# Side-chain swaps in a minibinder against a chemotaxis methylesterase

The target was the chemotaxis response regulator protein-glutamate methylesterase from Micromonosporaceae, possibly represented by a single domain. Its binding site spanned helices, strands and loops, mixing nonpolar side chains with hydroxyl groups, arginines and exposed backbone.

Target sequence: MGNDEAIRVLVVDGHQTFAELLGHALAGQPDLQWVGHARTGQEALHLASELSPDVILLDPELSDADGIAIAQLIRVRQPDVRVVILTAREDQGLISRATTFGAAGYISKNGALAEVLNALRTAHGGGMTVSTDIMARLLRSTPPVSVTREGGLTAREDEVLQLMATGLDARAVARRLGISVHTCRGYQKSVLAKLGAHSQLEAVAIATRRGLVRPDHR

Starting minibinder, 94 residues: SMRATLEARRVRDAEGERRRLDIRMEDPDGDVDRTTVEVPASSPAGHALILQLMAAANAKNLDAVHRLLDRARADGLDMEVEISSSNGFTVSYR

Predicted structure:
């Protein structure tokens, strides 16, 4: 009970003033304990070993080292330590490289301090937090799924169309594809919209006329 | 409107450590779909998939969630997927 159960946090950030702000915020939280501050990658390696923190809050822009490489070394040496990335730069390359050591969080310095504190708690509990603006950037960098079938349908929508054309209802289609009925109805609605149809029968007729239905359901 | 709830966590059992993502989608009519994805904790590709799924689910884009899973399965990614709905269906695949 009390502070002996507090989450032990090591802060790795090259900016002393920002680290002091974080330290002040952590001191106001009875479940979080600032155990140290590293300004460089070499200090981070040393203090992680010496202090055995539960969670490391790391800005990867370090003056002496690649912070992602430092985090990876720490994770190899101390597999139970969770690392939360805290960055002012939210570029895709940084985030992608952090997956190599299994980062427990990706938080923007431009967001609320409360978000950082909650990310530390989540990381300690075995979860992962991603700030909303980082999620938005990830979504924009995901290649759009190209139409893999004629008619502007996704591969899954095409599968749904083929089964609709055999006369199966949503429940039977869902069972054949291994998806929920709700998900299947969502695909059916998308198929109807993309074909400009107002009913399943009309959609099948349009698709057949356009050559989108394979005659023997291959 | 559609509500999405996301929870990403590590799980450990006799087979080792895995990353688990739970996606809960509730439409305005109260119908609920759940998608659970597990990947090995040591898999960078699995970790990247989890991030992409979180971004798609946060945008409430169920089509993108399913496209990502389809692509990952086609690429042979080591994963387990379970889908369930409020009507009682549960479906699992690798």
């Amino acid at each position: 009970m009390g502070n002996d159960e507090a989450i032990r946090v090591l802060v790795v950030d090259g900016h002393q003033t920002f680290a002091e702000l974080l330290g002040h915020a952590l001191a106001g939280q009875p479940d979080l304990q600032w155990v140290g501050h590293a300004r460089t990658g070499q200090e981070a390696l040393h203090l992680a070993s010496e202090l055995s923190p539960d969670v490391i809050l790391l800005d990867p822009e370090l003056s002496d080292a690649d912070g992602i490489a430092i985090a990876q070394l720490i994770r190899v040496r101390q597999p139970d330590v969770r690392v939360v990335i805290l960055t002012a730069r939210e570029d895709q390359g940084l985030i992608s490289r952090a997956t190599t050591f299994g980062a427990a969080g990706y938080i923007s310095k431009n967001g609320a301090l409360a978000e950082v504190l909650n990310a530390l708690r989540t990381a300690h509990g075995g979860g992962m937090t991603v700030s909303t603006d980082i999620m938005a950037r990830l979504l924009r960098s995901t290649p759009p799924v190209s139409v893999t079938r004629e008619g502007g349908l996704t591969a899954r929508e095409d599968e749904v169309l083929q089964l609709m054309a055999t006369g199966l209802d949503a429940r039977a289609v869902a069972r054949r594809l291994g998806i929920s009925v709700h998900t299947c109805r969502g695909y059916q609605k998308s198929v109807l919209a993309k074909l400009g149809a107002h009913s399943q029968l009309e959609a099948v007729a349009i698709a057949t006329r356009r050559g989108l239905v394979r005659p023997d359901h291959r | 409107s559609m509500r999405a709830t996301l929870e990403a966590r590590r799980v450990r059992d006799a087979e080792g450590e895995r990353r688990r993502l739970d996606i809960r989608m509730e439409d305005p009519d109260g119908d609920v779909d759940r998608t659970t994805v597990e990947v090995p904790a040591s898999s960078p590709a699995g970790h990247a998939l989890i991030l992409q799924l979180m971004a798609a689910a946060n945008a409430k884009n169920l089509d993108a969630v399913h496209r990502l899973l389809d692509r990952a399965r086609a690429d042979g990614l080591d994963m387990e997927v379970e889908i369930s709905s409020s009507n009682g269906f549960t479906v699992s695949y690798r």

All structures and binding effects described here were predicted computationally rather than measured. Each mutant carried one or more swaps in the binder and was compared with the current lead, the best design up to that point.

## 1. Positions 10, 52 and 54

Together, R to E at position 10, Q to E at position 52 and M to V at position 54 appeared highly detrimental to predicted binding. In the starting binder, R10 on the first strand lay against target R82 and shared a backbone hydrogen bond with target G126. On the first helix, Q52 grazed target T142 and M54 rested on target V130. The mutant could not be placed reliably, so no swap could be singled out, and the starting design remained the current lead.

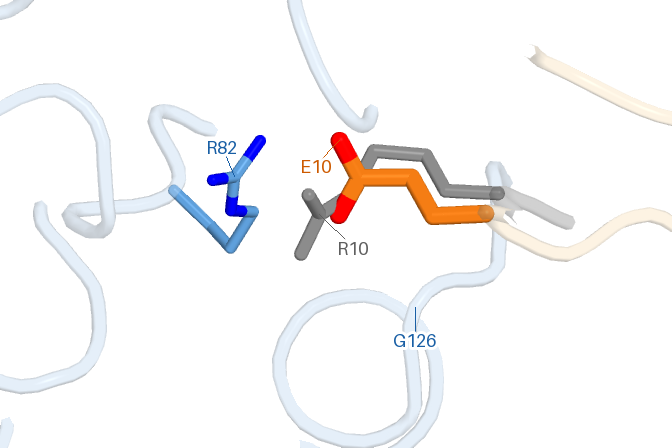
R to E at position 10, overlaid on the earlier pose, with the old side chain gray, the new one orange and target R82 and G126 blue. Throughout, dashed lines are the polar contacts of just the one model drawn; the text goes by what most predictions agree on, which may be fewer bonds.

## 2. Positions 19, 33 and 63

With the current lead as the baseline, R to E at position 19, D to P at position 33 and D to N at position 63 sharply lowered predicted affinity. Binder R19 had hydrogen-bonded to the backbone of target G102, and binder D33 to target S180, H182 and T183, while binder D63 only brushed target Y187. No dependable complex emerged. Proline cannot replace aspartate's hydrogen bonds and may have distorted the third strand, although its effect was not isolated.

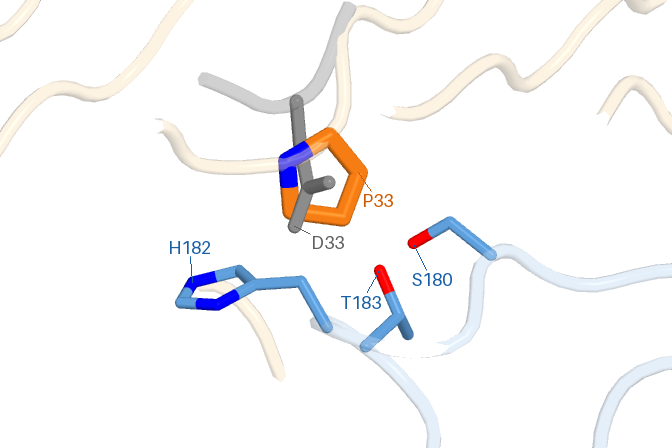
D to P at position 33, overlaid on the earlier pose, with target S180, H182 and T183.

## 3. Positions 8, 59 and 89

A to L at position 8, A to L at position 59 and F to M at position 89 appeared to impair modelled binding severely. Binder A8 had sat against target M128, their backbones hydrogen-bonded, whereas binder A59 and F89 scarcely reached target L139 and V181, respectively. Leucine may have crowded the close pairing at position 8, but the mutant's uncertain placement left the cause open.

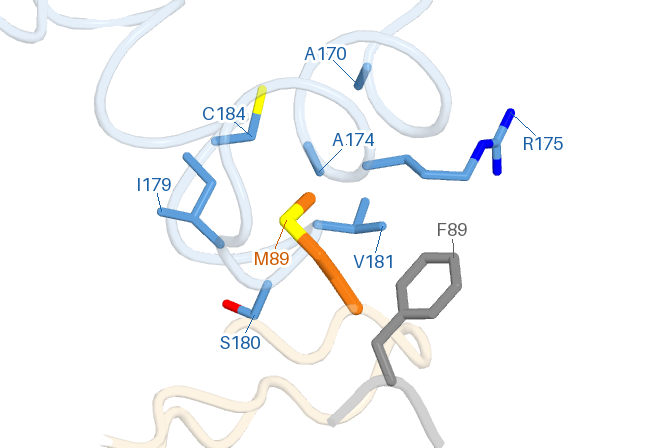
F to M at position 89, overlaid on the earlier pose, near target A174, R175 and V181.

## 4. Position 83

If the binder underwent I to Q at position 83, its complex was predicted to form more readily. On the fourth strand, isoleucine had made only glancing contact with target S180. Glutamine hydrogen-bonded to target R156, plausibly helping because its amide offered arginine an acceptor. Binder A55 also gained contact with target L138, and binder S85 with target I179. This mutant became the current lead.

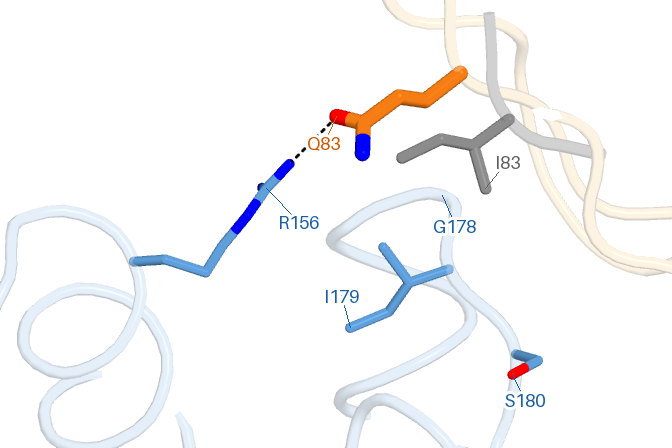
I to Q at position 83, with target R156, G178, I179 and S180.

## 5. Position 68

With L to F at position 68, the modelled association seemed to hold. Leucine on the second helix had no consistent partner, and phenylalanine reached target L139. Binder A55 meanwhile lost contact with target L138, perhaps offsetting the gain. The swap was not kept.

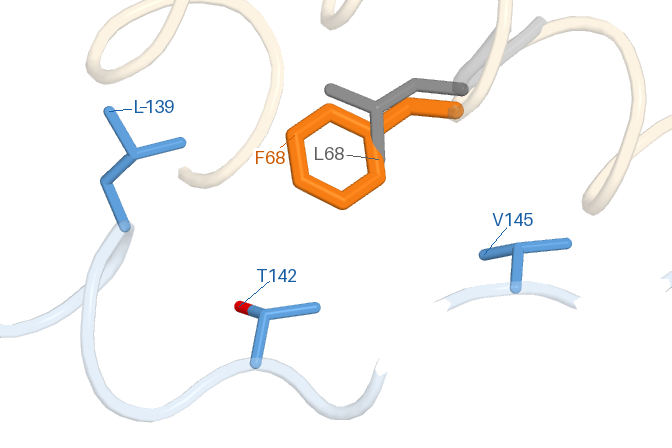
L to F at position 68, with target L139, T142 and V145.

## 6. Position 64

A to L at position 64 appeared beneficial to predicted binding. Alanine, also on the second helix, had made no lasting target contact. Leucine just reached target L139, while binder A55 lost contact with target L138. Extra nonpolar surface or a better-packed helix may have helped, but the contacts alone did not explain the gain. The swap was carried forward.

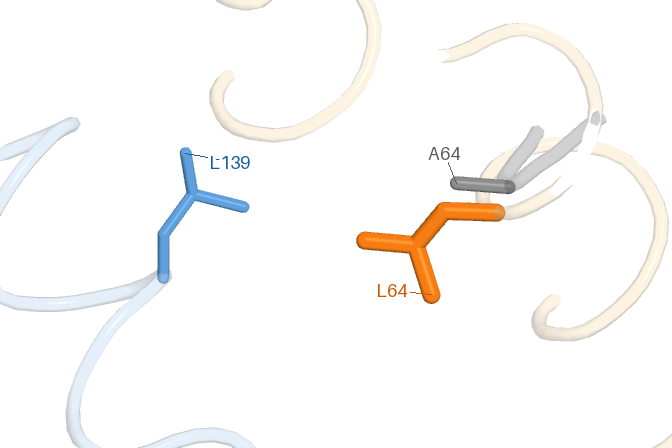
A to L at position 64, with target L139.

## 7. Position 9

Relative to the current lead, R to L at position 9 lowered computed affinity. Both residues merely skimmed target G126 and G127 from the first strand, so the contacts offered no explanation. Arginine was retained.

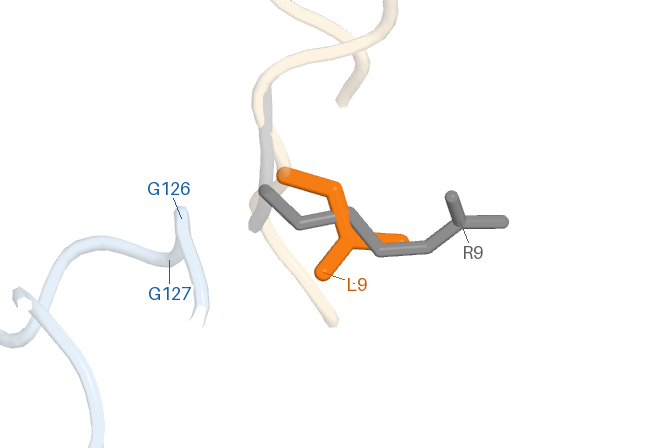
R to L at position 9, with target G126 and G127.

## 8. Position 52

Q to T at position 52 appeared to impair predicted binding greatly. Glutamine had only grazed target T142, too little to explain why the mutant lacked a reliable binding mode. Threonine is shorter and branches next to the backbone, which may have unsettled the binder's first helix. The swap was dropped.

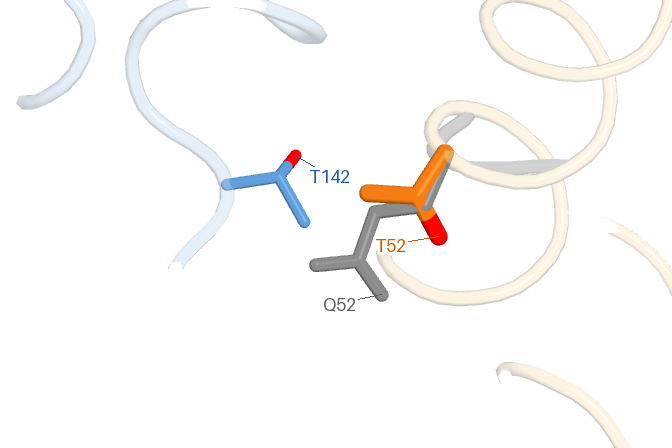
Q to T at position 52, overlaid on the earlier pose, with target T142.

## 9. Position 10, histidine

If the binder underwent R to H at position 10, its complex was expected to form less readily. Arginine had lain against target R82 and G126, despite sharing the former's charge. Histidine kept the backbone bond to target G126, hydrogen-bonded to target R82 and touched target A104. However, binder H47 lost its packing against target A103 and M128, which may have outweighed any relief from repulsion.

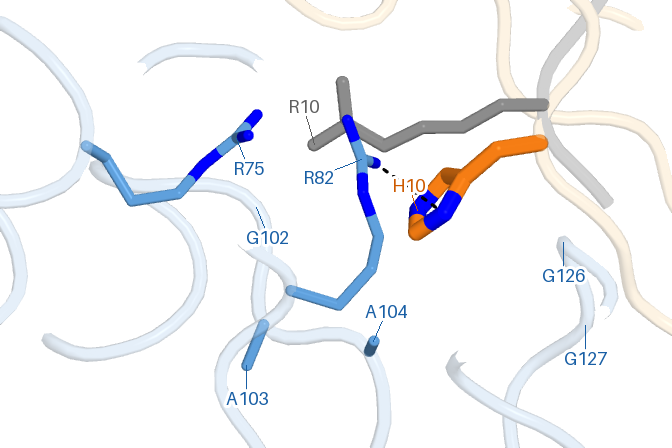
R to H at position 10, with target R82, A103, A104 and G126.

## 10. Position 10, serine

With R to S at position 10, the predicted association seemed to deteriorate. Serine preserved only the backbone bond to target G126. Binder P44 also lost contact with target T100, as did binder H47 with target A103, and binder R19 came near the like-charged target R75. The histidine and serine results suggested that arginine's long side chain helped seat the neighboring interface, and it stayed.

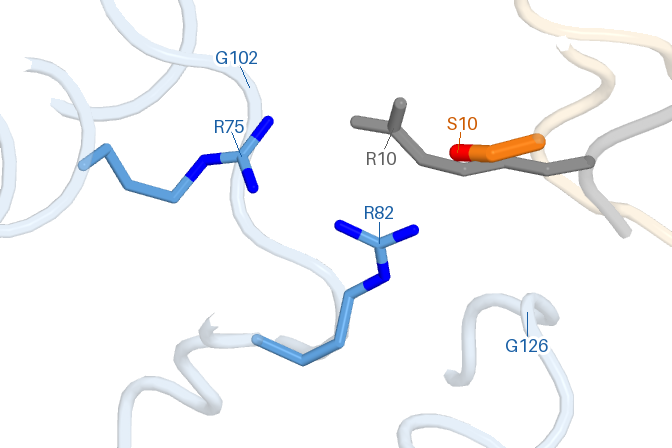
R to S at position 10, with target R75, R82, G102 and G126.

## 11. Position 85

S to Q at position 85 appeared inconsequential for computed binding. Glutamine maintained this fourth-strand position's contact with target I179 and added a hydrogen bond to the backbone of target S180, but binder F89 no longer rested on target R175. The changes may have cancelled, and the current lead stood.

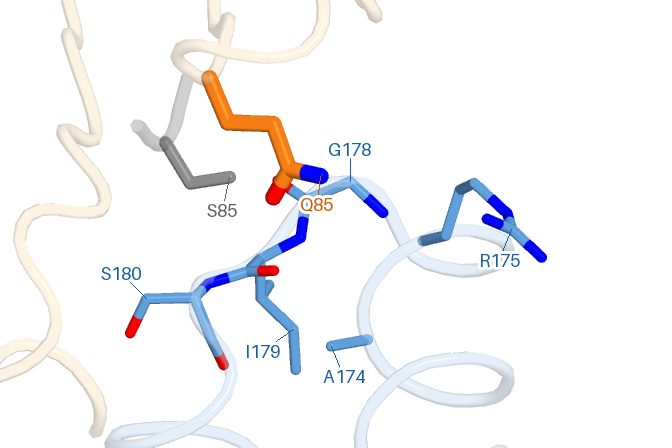
S to Q at position 85, with target R175, I179 and S180.

## 12. Positions 9, 27 and 54

Against the current lead, R to N at position 9, D to S at position 27 and M to F at position 54 lowered predicted affinity steeply. Binder R9 had skimmed target G126 and G127, while binder D27 and M54 had leaned on target H182 and V130, respectively. No trustworthy arrangement was found for the mutant. A rigid ring may have fitted poorly where flexible methionine sat, but the other swaps could also have contributed.

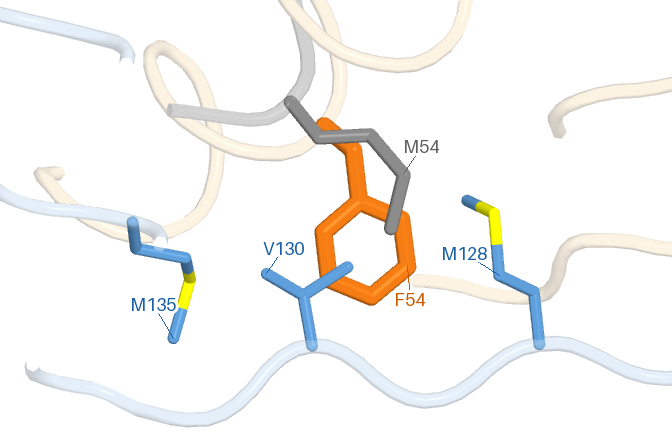
M to F at position 54, with target M128, V130 and M135.

## 13. Position 55

A to L at position 55 appeared to impair modelled binding drastically. Alanine on the first helix had nestled against target M135 and L139, and the leucine mutant could not be positioned with confidence. Although this patch was hydrophobic, it probably left room for little more than a methyl group. Alanine was kept.

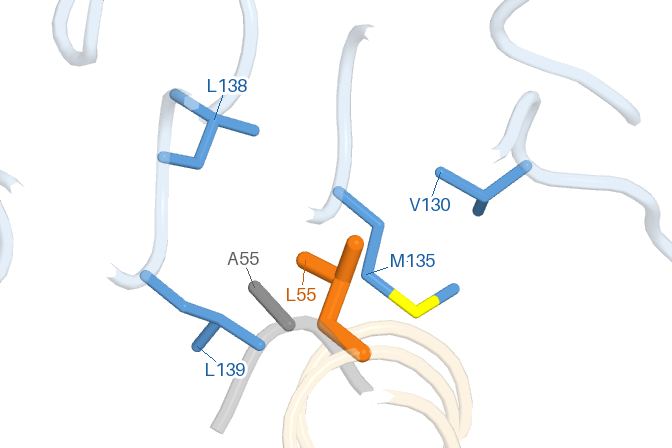
A to L at position 55, with target V130, M135, L138 and L139.

## 14. Position 19

If the binder underwent R to I at position 19, its complex was predicted to form less readily. From the second strand, arginine had contacted target G102 and hydrogen-bonded to its backbone. Isoleucine, lacking a side-chain donor, only brushed target M128, so the missing bond was a likely cause. Binder H47 and L68 also lost contact with target A103 and V145, respectively, and binder R12 approached the like-charged target R82. The swap was discarded.

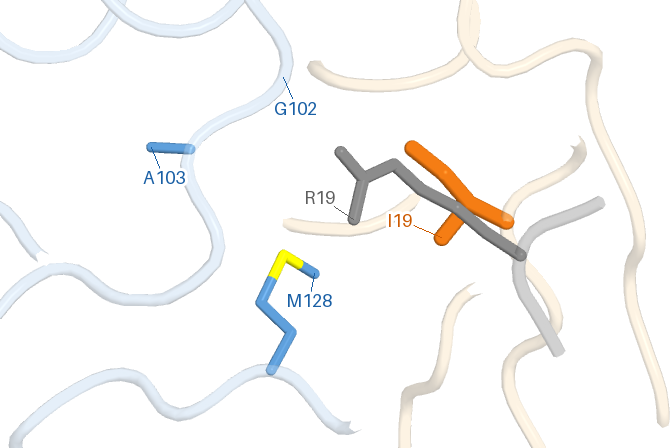
R to I at position 19, with target G102, A103 and M128.

## 15. Positions 52, 85 and 89

With Q to R at position 52, S to G at position 85 and F to G at position 89, the computed association seemed to improve. Where glutamine had hardly reached the target, the longer arginine hydrogen-bonded to target T142 and the backbone of target L138. The glycines loosened contact with target I179 at position 85, and with target R175 and G178 at position 89.

Elsewhere, binder D27 gained a hydrogen bond to target H182, and binder D31 met target S180 and bonded to the backbone of target H182. The new polar contacts may have outweighed the lost packing, although no swap was tested alone. All three were carried forward.

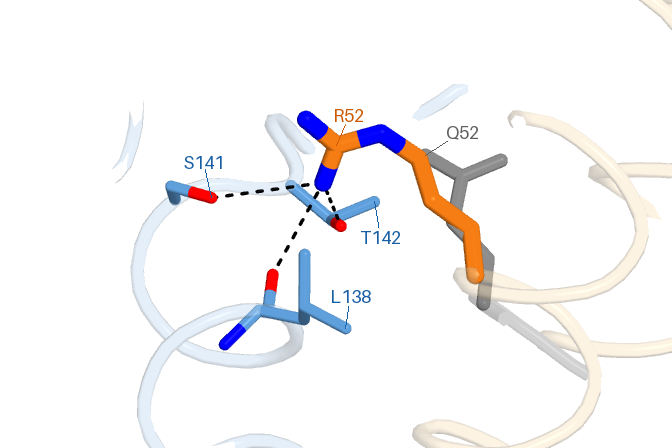
Q to R at position 52, with target L138, S141 and T142.

## 16. Positions 27, 32 and 87

D to S at position 27, V to Y at position 32 and N to E at position 87 appeared jointly beneficial to predicted binding. Binder S27 still touched target H182 but lost the hydrogen bond, and binder Y32, like valine before it, only grazed target S180. In a binder loop, E87 kept asparagine's contact with target V181 and extended to target R171, A174 and R175. An acidic side chain plausibly suited those arginines, though no salt bridge to them was seen and its contribution was not isolated. These swaps were kept.

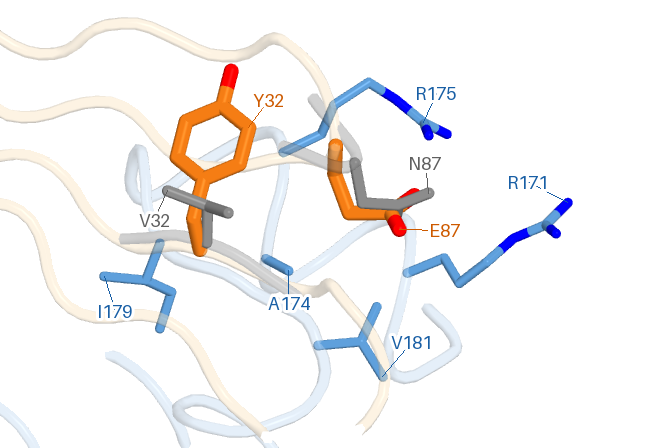
N to E at position 87 and V to Y at position 32, with target R171, A174, R175, I179 and V181.

## The final design and what the predictions favored

Mutant 16 was the best overall, with a confidently modelled interface and far better predicted binding than the start. It differed by carrying S27, Y32, R52, L64, Q83, G85, E87 and G89.

Final sequence: SMRATLEARRVRDAEGERRRLDIRMESPDGDYDRTTVEVPASSPAGHALILRLMAAANAKNLDLVHRLLDRARADGLDMEVEQSGSEGGTVSYR

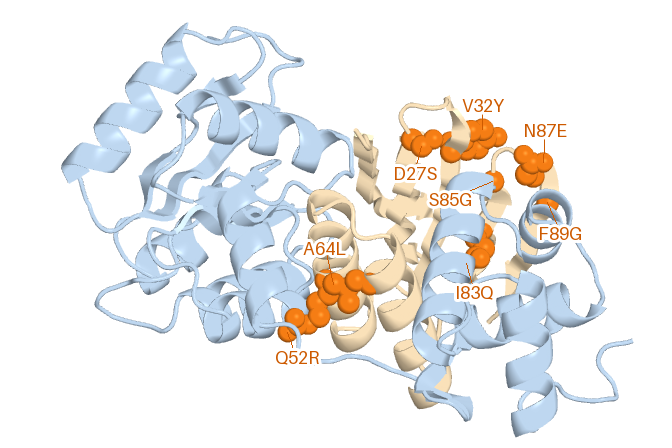
The final complex, with the target pale blue, the binder pale orange and side chains that differ from the start as orange spheres.

On the binder's first two strands, the predictions favored backbone pairing from A8 and R10 to target M128 and G126, with arginines at positions 9, 10 and 19. Along the first helix, binder H47, L51, M54 and a small A55 covered the largely nonpolar surface around target Y106, M128, V130, M135 and L139. Leucine was preferred to alanine at binder position 64.

Around the polar parts of the site, the favored design placed a long hydrogen-bond donor at position 52 by target T142, aspartate at 33 by target S180 and T183, an amide at 83 by target R156, and glutamate at 87 by target R171 and R175. Binder D70 also formed a salt bridge with target R156. Of these choices, only Q83 was tested alone.

The predictions disfavored leucine at binder position 55, threonine at 52 and the shorter replacements tried for R9, R10 and R19, even where a like charge lay nearby. Proline at 33, extra bulk at 8, and valine or phenylalanine at 54 also warranted caution, although each was seen only alongside other swaps.